Designing a nanobody against ribonuclease VapC

A tryptophan on one of the helices of VapC, a ribonuclease from a Spirochaetaceae bacterium, is the landmark of the site considered here. It shares this surface with phenylalanines and leucines, along with a scattering of acidic and basic side chains. None of the nanobodies below has been made or assayed, so every structure and every effect on binding is a prediction.

The target sequence, which may be one domain of the protein, is: MIGIDTSFLVAFELKDHPSHDSARWVASENVDEGFALTSQVLAEFVHVVTDARRFDRPLTMSDALARATTWWNGRELTQVQPSAAAVSLFLTWMHVYGLGRKRLLDTMLAATYKANGISLVISSNWRDFALFPGMHPITI

The starting nanobody is: QVQLVESGGGLVQPRGSLRLSCAASGFIVEFSEMSWYRQAPGKEREMVSTITGGSGRTNYSDSVKGRFTISRDNAKNTVYLHMNSLKPEDTAVYYCNAEVALRFPWGQGTQVTVSS

The two are predicted to dock like this:
């Protein structure tokens, strides 16, 4: 079971993204592992891909929500949620590693996957996930 | 189970018209990018038309612009290719394709033959 990060989803879905082909390739090499997705990643995906400051041709909200809906309801996707244990682990990791405000969202995501028994994360930001004990990034 | 089934192919005279259908199951056509491709004998499969999930923006290859129209019926979960002003060069097997998260299903294909 492989946890999905926002950076993977953006690269996978945007055809003109520099890492698009790599995201599609790495996903195809790992299809038998199965994929997990959280609501945080979907919200971040929609926020990023509709941002005109990031893209010359951002998606409309309608197009972004259509893609998010397809992913969330995908039969090959496992929906996972943060628990009280995930929140406790997130706070512990923030304290232990002295992490700043820019690490809040990716640390919470990592803690959510860890607390759900998911140790593999597919991401372009593998260094951010490699810090956490028992987390194993797959680089796109 | 994600599945696409094409229908509506056949033999047609030059300058004739034909409508292909692609019925989808296991996913919602409205939210997926849907495409028509074709493959003529001895040629590589080529894109004909696409329609985006959500807004339904369309795109066409240069060889079919102005003659073919892609559309969808969300209530029937079906995509159409309306082909007008058909030419012998349009003779091919036509395939429906979708992008559904990690899956890229293909239909079985439907034969279109334009008599010369």
């Amino acid at each position: 079971m492989i946890g999905i990060d926002t950076s993977f989803l953006v690269a996978f879905e945007l055809k003109d993204h520099p890492s698009h082909d790599s995201a599609r390739w790495v996903a195809s090499e790992n299809v038998d592992e199965g994929f997990a997705l959280t609501s945080q990643v979907l919200a971040e995906f929609v926020h990023v891909v509709t941002d005109a400051r990031r893209f010359d041709r951002p998606l409309t909200m309608s197009d972004a929500l259509a893609r998010a809906t397809t992913w969330w309801n995908g039969r090959e996707l496992t929906q996972v949620q943060p628990s009280a244990a995930a929140v406790s682990l997130f706070l512990t990791w923030m304290h232990v590693y002295g992490l700043g405000r820019k690490r809040l969202l990716d640390t919470m995501l990592a803690a959510t996957y860890k607390a759900n028994g998911i140790s593999l994360v597919i991401s372009s930001n593998w260094r951010d996930f490699a810090l956490f004990p028992g987390m194993h990034p797959i680089t796109i | 189970q994600v599945q696409l089934v094409e229908s509506g192919g056949g033999l047609v005279q030059p300058r004739g018209s034909l409508r292909l259908s692609c019925a989808a199951s296991g996913f919602i056509v409205e939210f997926s990018e849907m495409s028509w491709y074709r493959q003529a004998p001895g040629k590589e499969r080529e894109m004909v038309s696409t329609i985006t999930g959500g807004s339904g923006r369309t795109n066409y290859s240069d060889s079919v612009k102005g003659r073919f129209t892609i559309s969808r019926d969300n209530a029937k979960n079906t995509v159409y290719l309306h082909m007008n002003s058909l030419k012998p060069e349009d003779t091919a097997v036509y395939y429906c394709n979708a992008e559904v998260a990690l899956r890229f299903p293909w239909g079985q294909g439907t034969q279109v033959t334009v008599s010369s």

Residues are numbered sequentially along each chain, with no antibody numbering scheme. At the start, the nanobody uses all three of its binding loops. In CDR1, Phe31 rests on the target's Ala66 and Thr69. In CDR2, Ser55 and Arg57 engage the target's Asp63. In CDR3, Leu102 lies against the target's Phe12, Phe35, Trp71 and Glu76. Each mutant is built on the best design so far, called the incumbent, and compared with it. Mutations are always in the nanobody.

Mutant 1. What happens when Glu99Gln removes a negative charge from CDR3? Result: The mutation is predicted to boost binding. Glu99 forms salt bridges with the target's Lys15 and Arg24, whereas Gln99 hydrogen bonds to the target's Glu13. The nanobody's Leu102 also loses its packing on Glu76. Giving up salt bridges sounds costly, but exposed ones often contribute little, and an amide may be a better neighbour for the acidic Glu13 than another carboxylate is. This mutant becomes the incumbent.

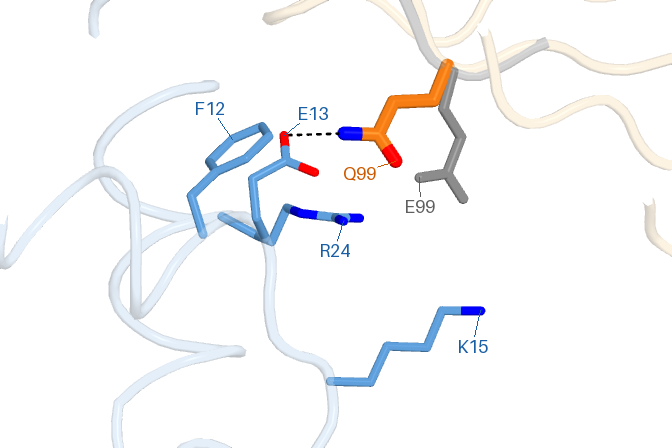
Glu99Gln, with the old side chain in gray, the new one in orange, and the target's Phe12, Glu13, Lys15 and Arg24 in blue. The close-ups each come from a single predicted structure, whose polar contacts are dashed; the discussion ignores those that don't recur across predictions.

Mutant 2. How does Arg57Pro, in CDR2, fare? Result: Binding is predicted to diminish. Arginine makes a salt bridge with the target's Asp63, and proline merely packs against that residue. Proline also restricts the backbone and has no amide hydrogen to donate, so the cost could come from the lost charge pair, the altered backbone, or both. The incumbent keeps Arg57.

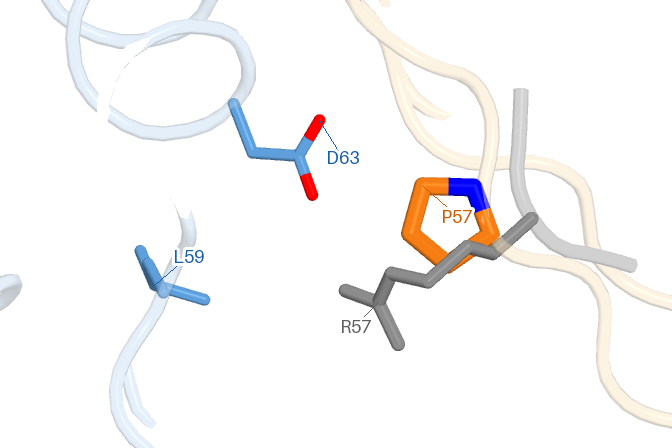
Arg57Pro, shown with the target's Leu59 and Asp63.

Mutant 3. Does it matter if Thr52Val swaps a CDR2 hydroxyl for a methyl group? Result: Predicted binding is essentially unchanged. Threonine and valine have nearly the same shape, and each only grazes the target's Asp63. In this pose the hydroxyl apparently has little to do. With nothing gained, Thr52 stays.

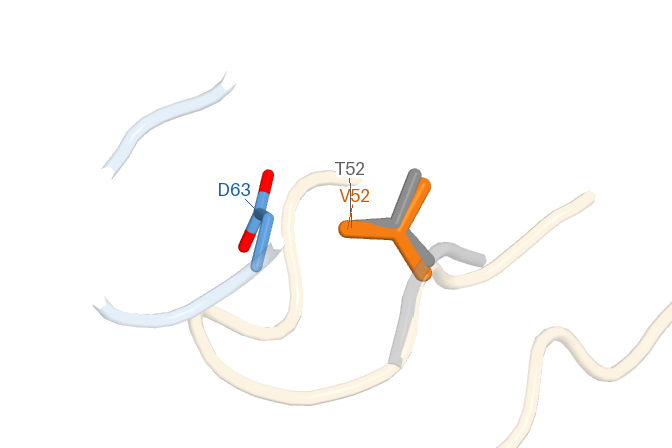
Thr52Val beside the target's Asp63.

Mutant 4. What comes of Gly54Arg, which adds a long, positive side chain to CDR2? Result: This mutant is predicted to diminish binding. Gly54 just brushes the target's Ser62, Asp63 and Ala66. Arg54 packs on Ser62 and makes a backbone hydrogen bond to Asp63, while the nanobody's Leu102 gains contact with Glu76 and Leu77. However, the nanobody's Phe31 loses its backbone hydrogen bond to Thr70, and Arg57 loses its salt bridge with Asp63. Making room for a side chain here seems to disturb interactions elsewhere, and the glycine is retained.

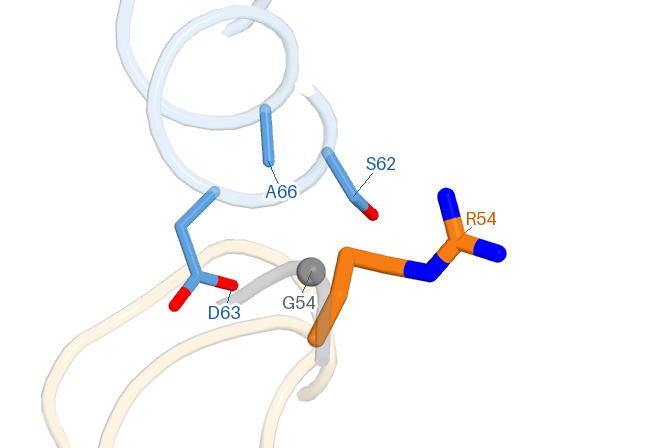
Gly54Arg with the target's Ser62, Asp63 and Ala66.

Mutant 5. What about Ser32Asn, a slightly larger polar residue in CDR1? Result: The mutation is predicted to diminish binding sharply. Serine hardly reaches the target's Thr70, whereas asparagine both packs on it and hydrogen bonds to it. The nanobody's Gln99 also gains a hydrogen bond to Arg24, but its Ala101 no longer packs on Thr70. Asparagine may be crowding CDR3 away from this helix, although the contacts hardly account for so large a loss. Ser32 remains.

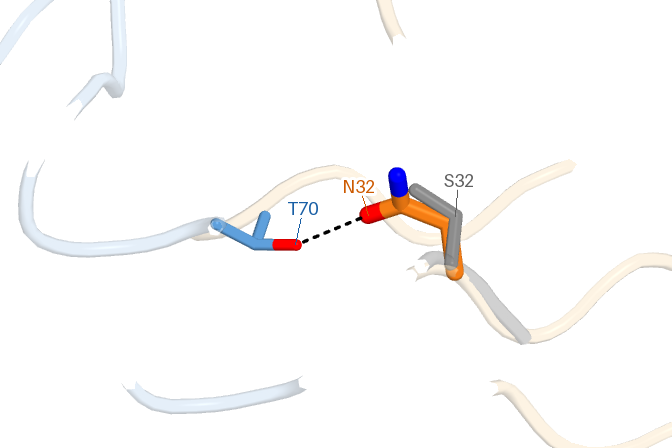
Ser32Asn next to the target's Thr70.

Mutant 6. What does the pair Val29Phe/Leu102Phe do, placing aromatic rings in CDR1 and CDR3? Result: Together the mutations are predicted to boost binding greatly. Position 29 has no stable contact with the target before or after. In the incumbent, Leu102 packs on the target's Phe12, Phe35 and Trp71. Phe102 keeps these, extends to Ile4, Phe8, Leu9, Ala27, Glu76 and Leu77, and makes a backbone hydrogen bond to Glu76. A broad, flat ring plausibly fills this largely hydrophobic pocket more completely.

The rest of the interface adjusts too. The nanobody's Ile28 now packs on Asn73, its Thr52 hydrogen bonds to Asp63, and its Glu33 trades Lys15 for Arg67 as a salt bridge partner. Phe31 loses its backbone hydrogen bond to Thr70, and Arg57 its salt bridge with Asp63. This comparison alone cannot divide the credit between the mutations, and both pass into the new incumbent.

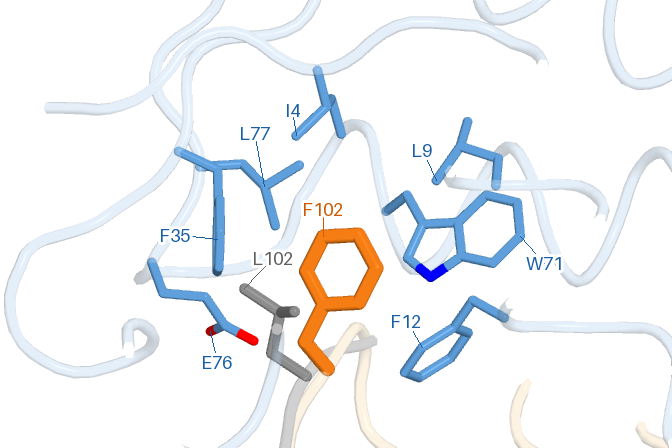
Leu102Phe among the target's Ile4, Leu9, Phe12, Phe35, Trp71, Glu76 and Leu77.

Mutant 7. How does the design respond to Gly54Asp, a short acid in CDR2? Result: Predicted binding diminishes steeply. Where glycine only skims the surface, aspartate packs on the target's Ser62 and hydrogen bonds to it. The nanobody gains a Glu33 salt bridge with Lys15 and a Gln99 hydrogen bond to Glu13. It loses the packing of Ile28 on Asn73 and of Gln99 on Arg67, along with the backbone hydrogen bond from Ala101 to Trp71. Since arginine is also unfavorable here, the likely common problem is having a side chain at all, perhaps compounded by repulsion from the target's Asp63. Gly54 stays.

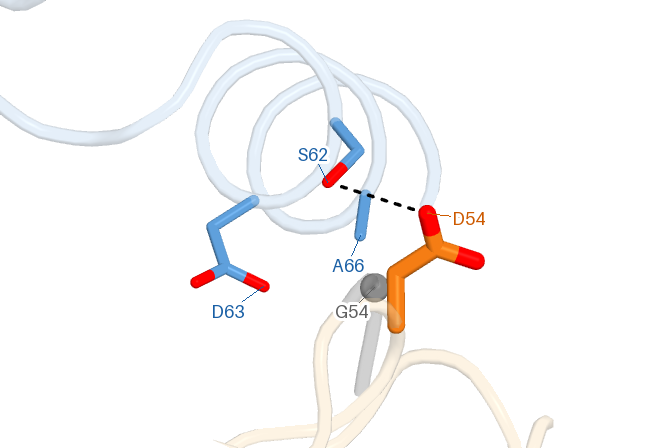
Gly54Asp with the target's Ser62, Asp63 and Ala66.

Mutant 8. What if Phe102Leu restores the original CDR3 residue while Phe29 stays in place? Result: The reversion is predicted to diminish binding. Leucine touches the target's Phe12, Val31, Phe35 and Trp71, but misses Ile4, Phe8, Leu9, Ala27 and Leu77 and loses its hold on Glu76. The nanobody's other contacts shift much as in mutant 7, with Ala101 losing its hydrogen bond to Trp71, and Arg103 also leaves the target's Val31. This isolates a contribution from Phe102, which is kept, but it does not show whether Phe29 helps as well.

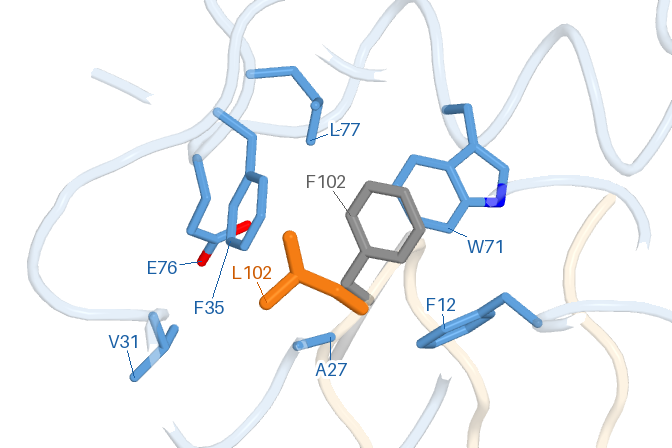
Phe102Leu among the target's Phe12, Ala27, Val31, Phe35, Trp71, Glu76 and Leu77.

Mutant 9. What is the effect of Gly53Leu, at the neighbouring glycine of CDR2? Result: It is predicted to diminish binding severely. Gly53 lightly touches the target's Ala66, and with leucine there the complex cannot be modelled reliably, so there are no new contacts to interpret. The loop may pass too close to the helix to admit a branched side chain, or it may need a backbone shape that favors glycine. The incumbent stands.

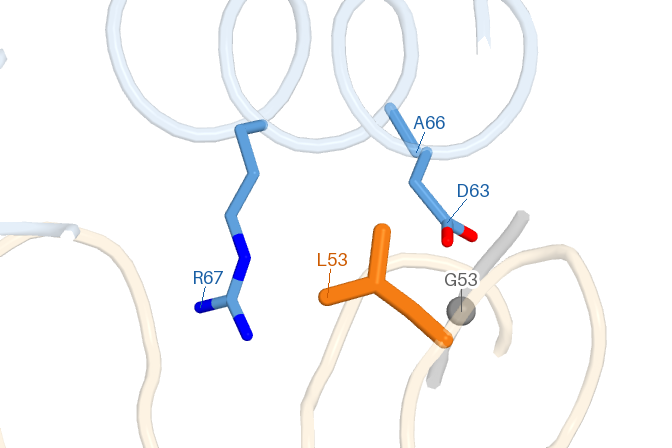
Gly53Leu near the target's Asp63, Ala66 and Arg67.

Mutant 10. What follows when Arg57Gln takes a positive charge out of CDR2? Result: Binding is predicted to stay about the same. By now the nanobody's Arg57 has no salt bridge and lies near a like charge, the target's own Arg57. Glutamine removes that possible repulsion but makes only marginal contact with Asp63. The charge seems dispensable in this pose, which hints that proline's earlier cost involved the backbone, though that mutant had a salt bridge to lose. Arg57 is left in place.

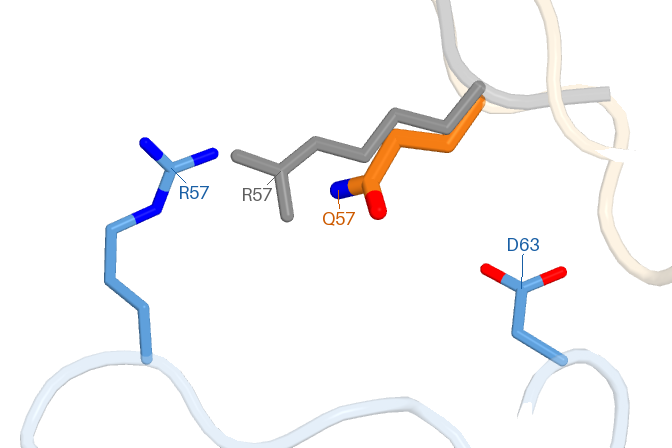
The nanobody's Arg57Gln, shown with the target's Arg57 and Asp63.

Mutant 11. Where does Phe104Val, a smaller hydrophobic residue in CDR3, leave the design? Result: The mutation is predicted to diminish binding by a wide margin. Phe104 packs on the target's Phe12 and Arg24, partners well suited to an aromatic ring. Valine loses Phe12 and scarcely reaches Arg24, and a new hydrogen bond from the nanobody's Gln99 to Arg24 does not compensate. The position appears to need the reach and flat face of phenylalanine, which is retained.

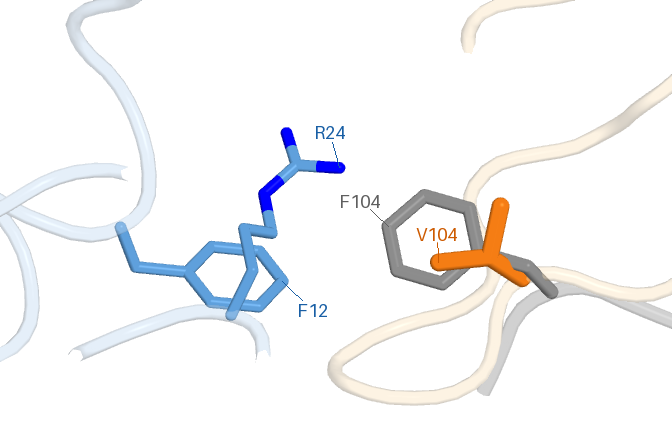
Phe104Val with the target's Phe12 and Arg24.

Mutant 12. And Ala101Thr, which adds a branch and a hydroxyl to CDR3? Result: Here binding is predicted to diminish greatly. Alanine packs on the target's Trp71 and forms a backbone hydrogen bond with it. Threonine instead hydrogen bonds to Glu76 and packs on Leu77, and Gln99 picks up a hydrogen bond to Glu13. Meanwhile the adjacent Phe102 loses both its contact with Leu9 and its backbone hydrogen bond to Glu76. The larger residue probably unseats the loop, and Phe102 with it. Ala101 stays.

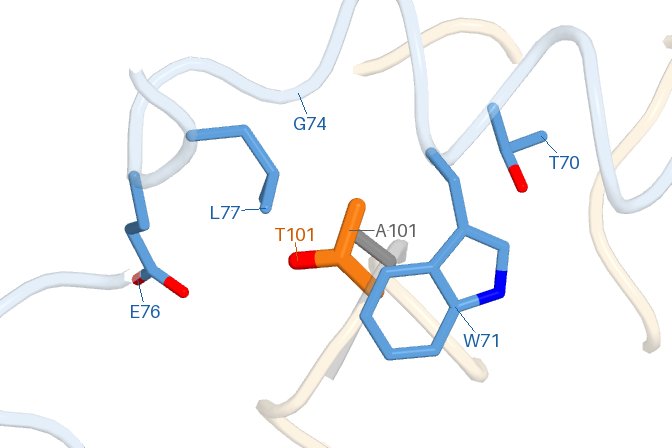
Ala101Thr among the target's Thr70, Trp71, Gly74, Glu76 and Leu77.

Mutant 13. What happens when Ile28Leu exchanges one isomer for another in CDR1? Result: The exchange is predicted to boost binding. Both side chains pack on the target's Asn73, so the contacts do not explain the difference. Leucine branches farther from the backbone and may simply sit more comfortably. This mutant takes over as the incumbent.

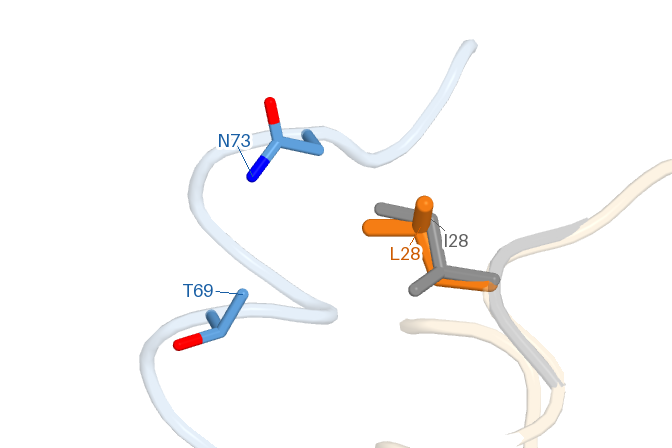
Ile28Leu beside the target's Thr69 and Asn73.

Mutant 14. How do Gly53Leu/Phe104Val behave in combination? Result: The pair is predicted to diminish binding heavily. In the incumbent, Gly53 grazes the target's Ala66 and Phe104 packs on Phe12 and Arg24. The mutant has no trustworthy pose, so the loss cannot be apportioned. Each mutation is strongly unfavorable alone, and there is no sign that one rescues the other. Neither is kept.

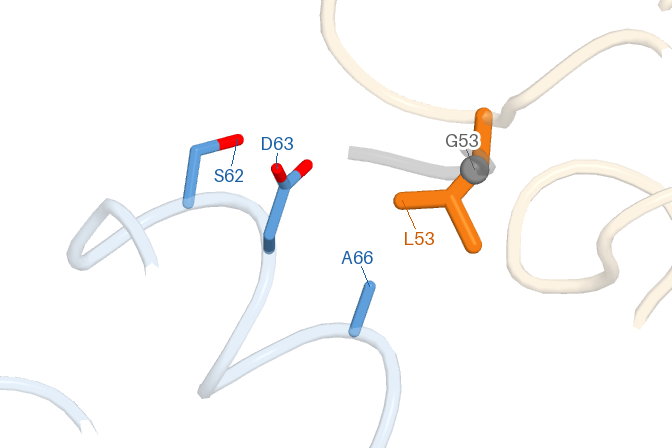
Gly53Leu, from the double mutant, with the target's Ser62, Asp63 and Ala66.

Mutant 15. What does Gly54Ala do, adding only a methyl group to CDR2? Result: Alanine is predicted to diminish binding. In this incumbent, Gly54 makes a backbone hydrogen bond to the target's Asp63. Alanine preserves it and adds packing on Ser62, but over in CDR3, Phe102 loses touch with the target's Phe8 and Leu77. With basic, acidic and small neutral replacements all unfavorable, the simplest inference is that this loop needs glycine's compactness or flexibility. The incumbent is unchanged.

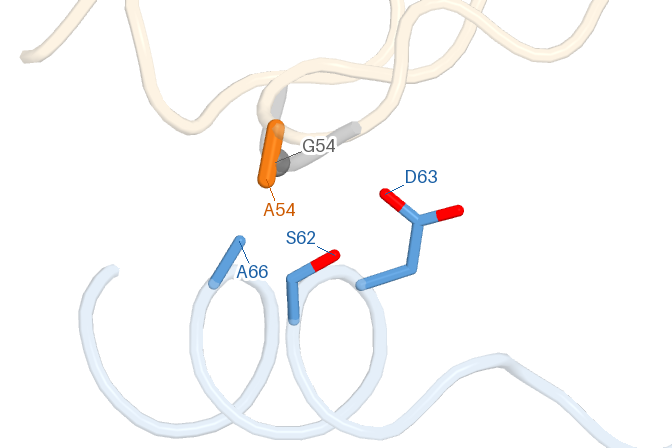
Gly54Ala with the target's Ser62, Asp63 and Ala66.

Mutant 16. What is the outcome of Phe102Glu, which puts an acid in CDR3? Result: Predicted binding diminishes drastically. Phe102 is surrounded by the target's Ile4, Phe8, Leu9, Phe12, Phe35, Trp71, Glu76 and Leu77, and the glutamate mutant yields no dependable pose. In the old arrangement, a carboxylate would have to shed its water among nonpolar groups and near the negative Glu76, which is a likely reason. Phe102 remains.

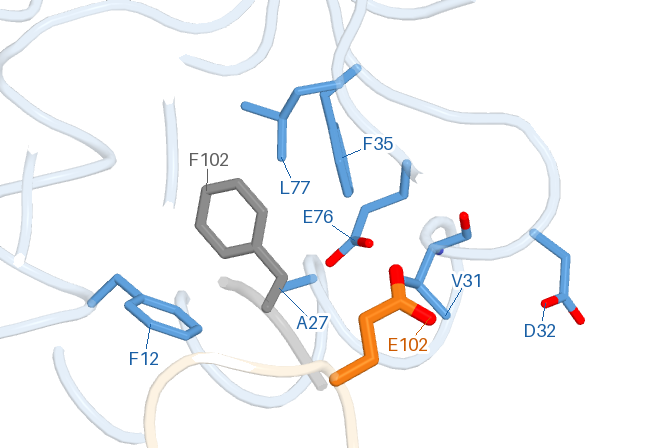
Phe102Glu laid onto the earlier design's pose, with the target's Phe12, Ala27, Val31, Asp32, Phe35, Glu76 and Leu77.

Mutant 17. How does Phe102Met, with a flexible sulfur-containing side chain, compare? Result: No appreciable change in binding is predicted. Methionine keeps the packing on the target's Phe12, Phe35, Trp71 and Glu76, and the backbone hydrogen bond to Glu76. It gives up Ile4, Phe8, Leu9 and Leu77, and the nanobody's Gln99, Ala101 and Arg103 lose the same contacts as in mutant 8. Evidently a ring is not essential. Methionine may adapt to the pocket better than branched leucine, which lets go of Glu76 in that mutant. The incumbent keeps Phe102.

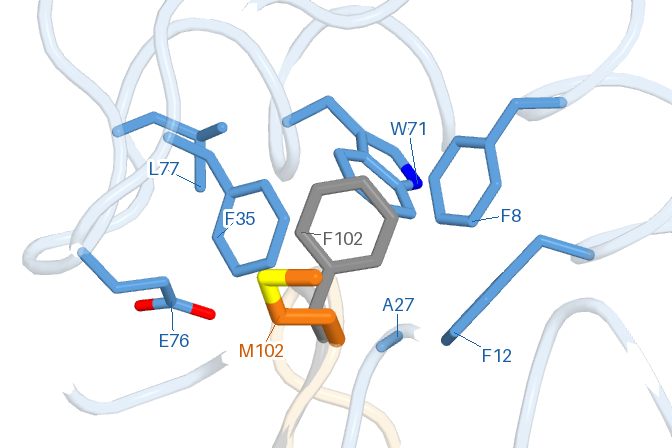
Phe102Met among the target's Phe8, Phe12, Ala27, Phe35, Trp71, Glu76 and Leu77.

Mutant 18. What does Gln99Trp bring to CDR3? Result: The mutation is predicted to diminish binding. Gln99 now packs on the target's Arg67, and tryptophan extends that contact to Phe12 and Glu13. The nanobody's Arg57 regains its salt bridge with Asp63, but Ala101 loses its backbone hydrogen bond to Trp71. The bulky ring may shift the loop enough to outweigh the extra surface it covers. Gln99 is retained.

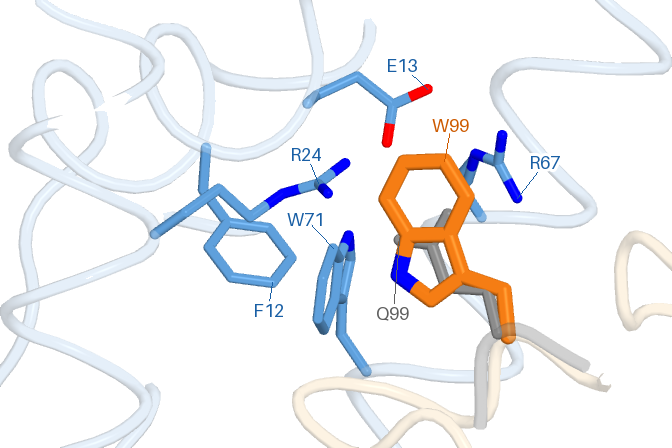
Gln99Trp with the target's Phe12, Glu13, Arg24, Arg67 and Trp71.

The best design overall is mutant 13, which carries Ile28Leu/Val29Phe/Glu99Gln/Leu102Phe. Its interface is modelled with confidence, and its predicted binding is far stronger than that of the starting nanobody.

Its sequence is: QVQLVESGGGLVQPRGSLRLSCAASGFLFEFSEMSWYRQAPGKEREMVSTITGGSGRTNYSDSVKGRFTISRDNAKNTVYLHMNSLKPEDTAVYYCNAQVAFRFPWGQGTQVTVSS

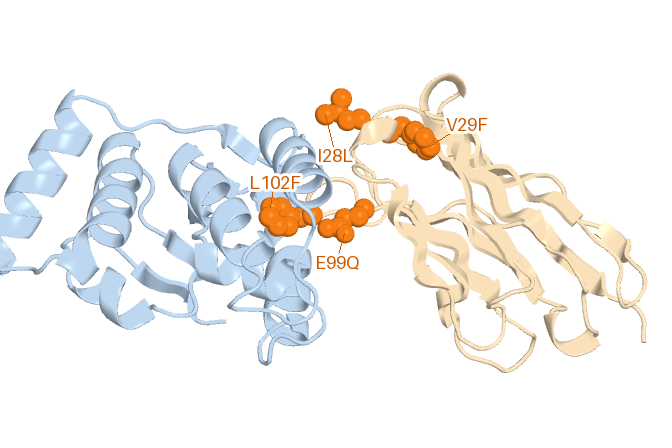
The whole final complex, with the target in pale blue, the nanobody in pale orange, and the side chains that differ from the start as orange spheres.

So what does this target want from a binder? Above all, the predictions favor a large hydrophobic side chain at position 102, in the pocket around the target's Phe12, Phe35 and Trp71. Phenylalanine and methionine do about equally well, and leucine less well. On either side, they favor a small Ala101 against Trp71 and an aromatic Phe104 against Phe12 and Arg24. The nanobody's Arg103 forms salt bridges with Asp32 and Glu76, though no mutant tests its importance. At position 99, a neutral residue of moderate size is preferred to an acid or a bulky ring.

In CDR1, the predictions favor leucine at 28, against the target's Asn73, and a small serine at 32, while the untested Phe31 and Glu33 engage the helix bearing Ala66, Arg67 and Thr69. In CDR2, they favor glycines at 53 and 54, in a loop that hydrogen bonds to the target's Asp63. They disfavor an acid at 102, a small side chain at 104, proline at 57, and added bulk at 32, 53, 54 or 101, where even a new contact can come at the expense of those already in place.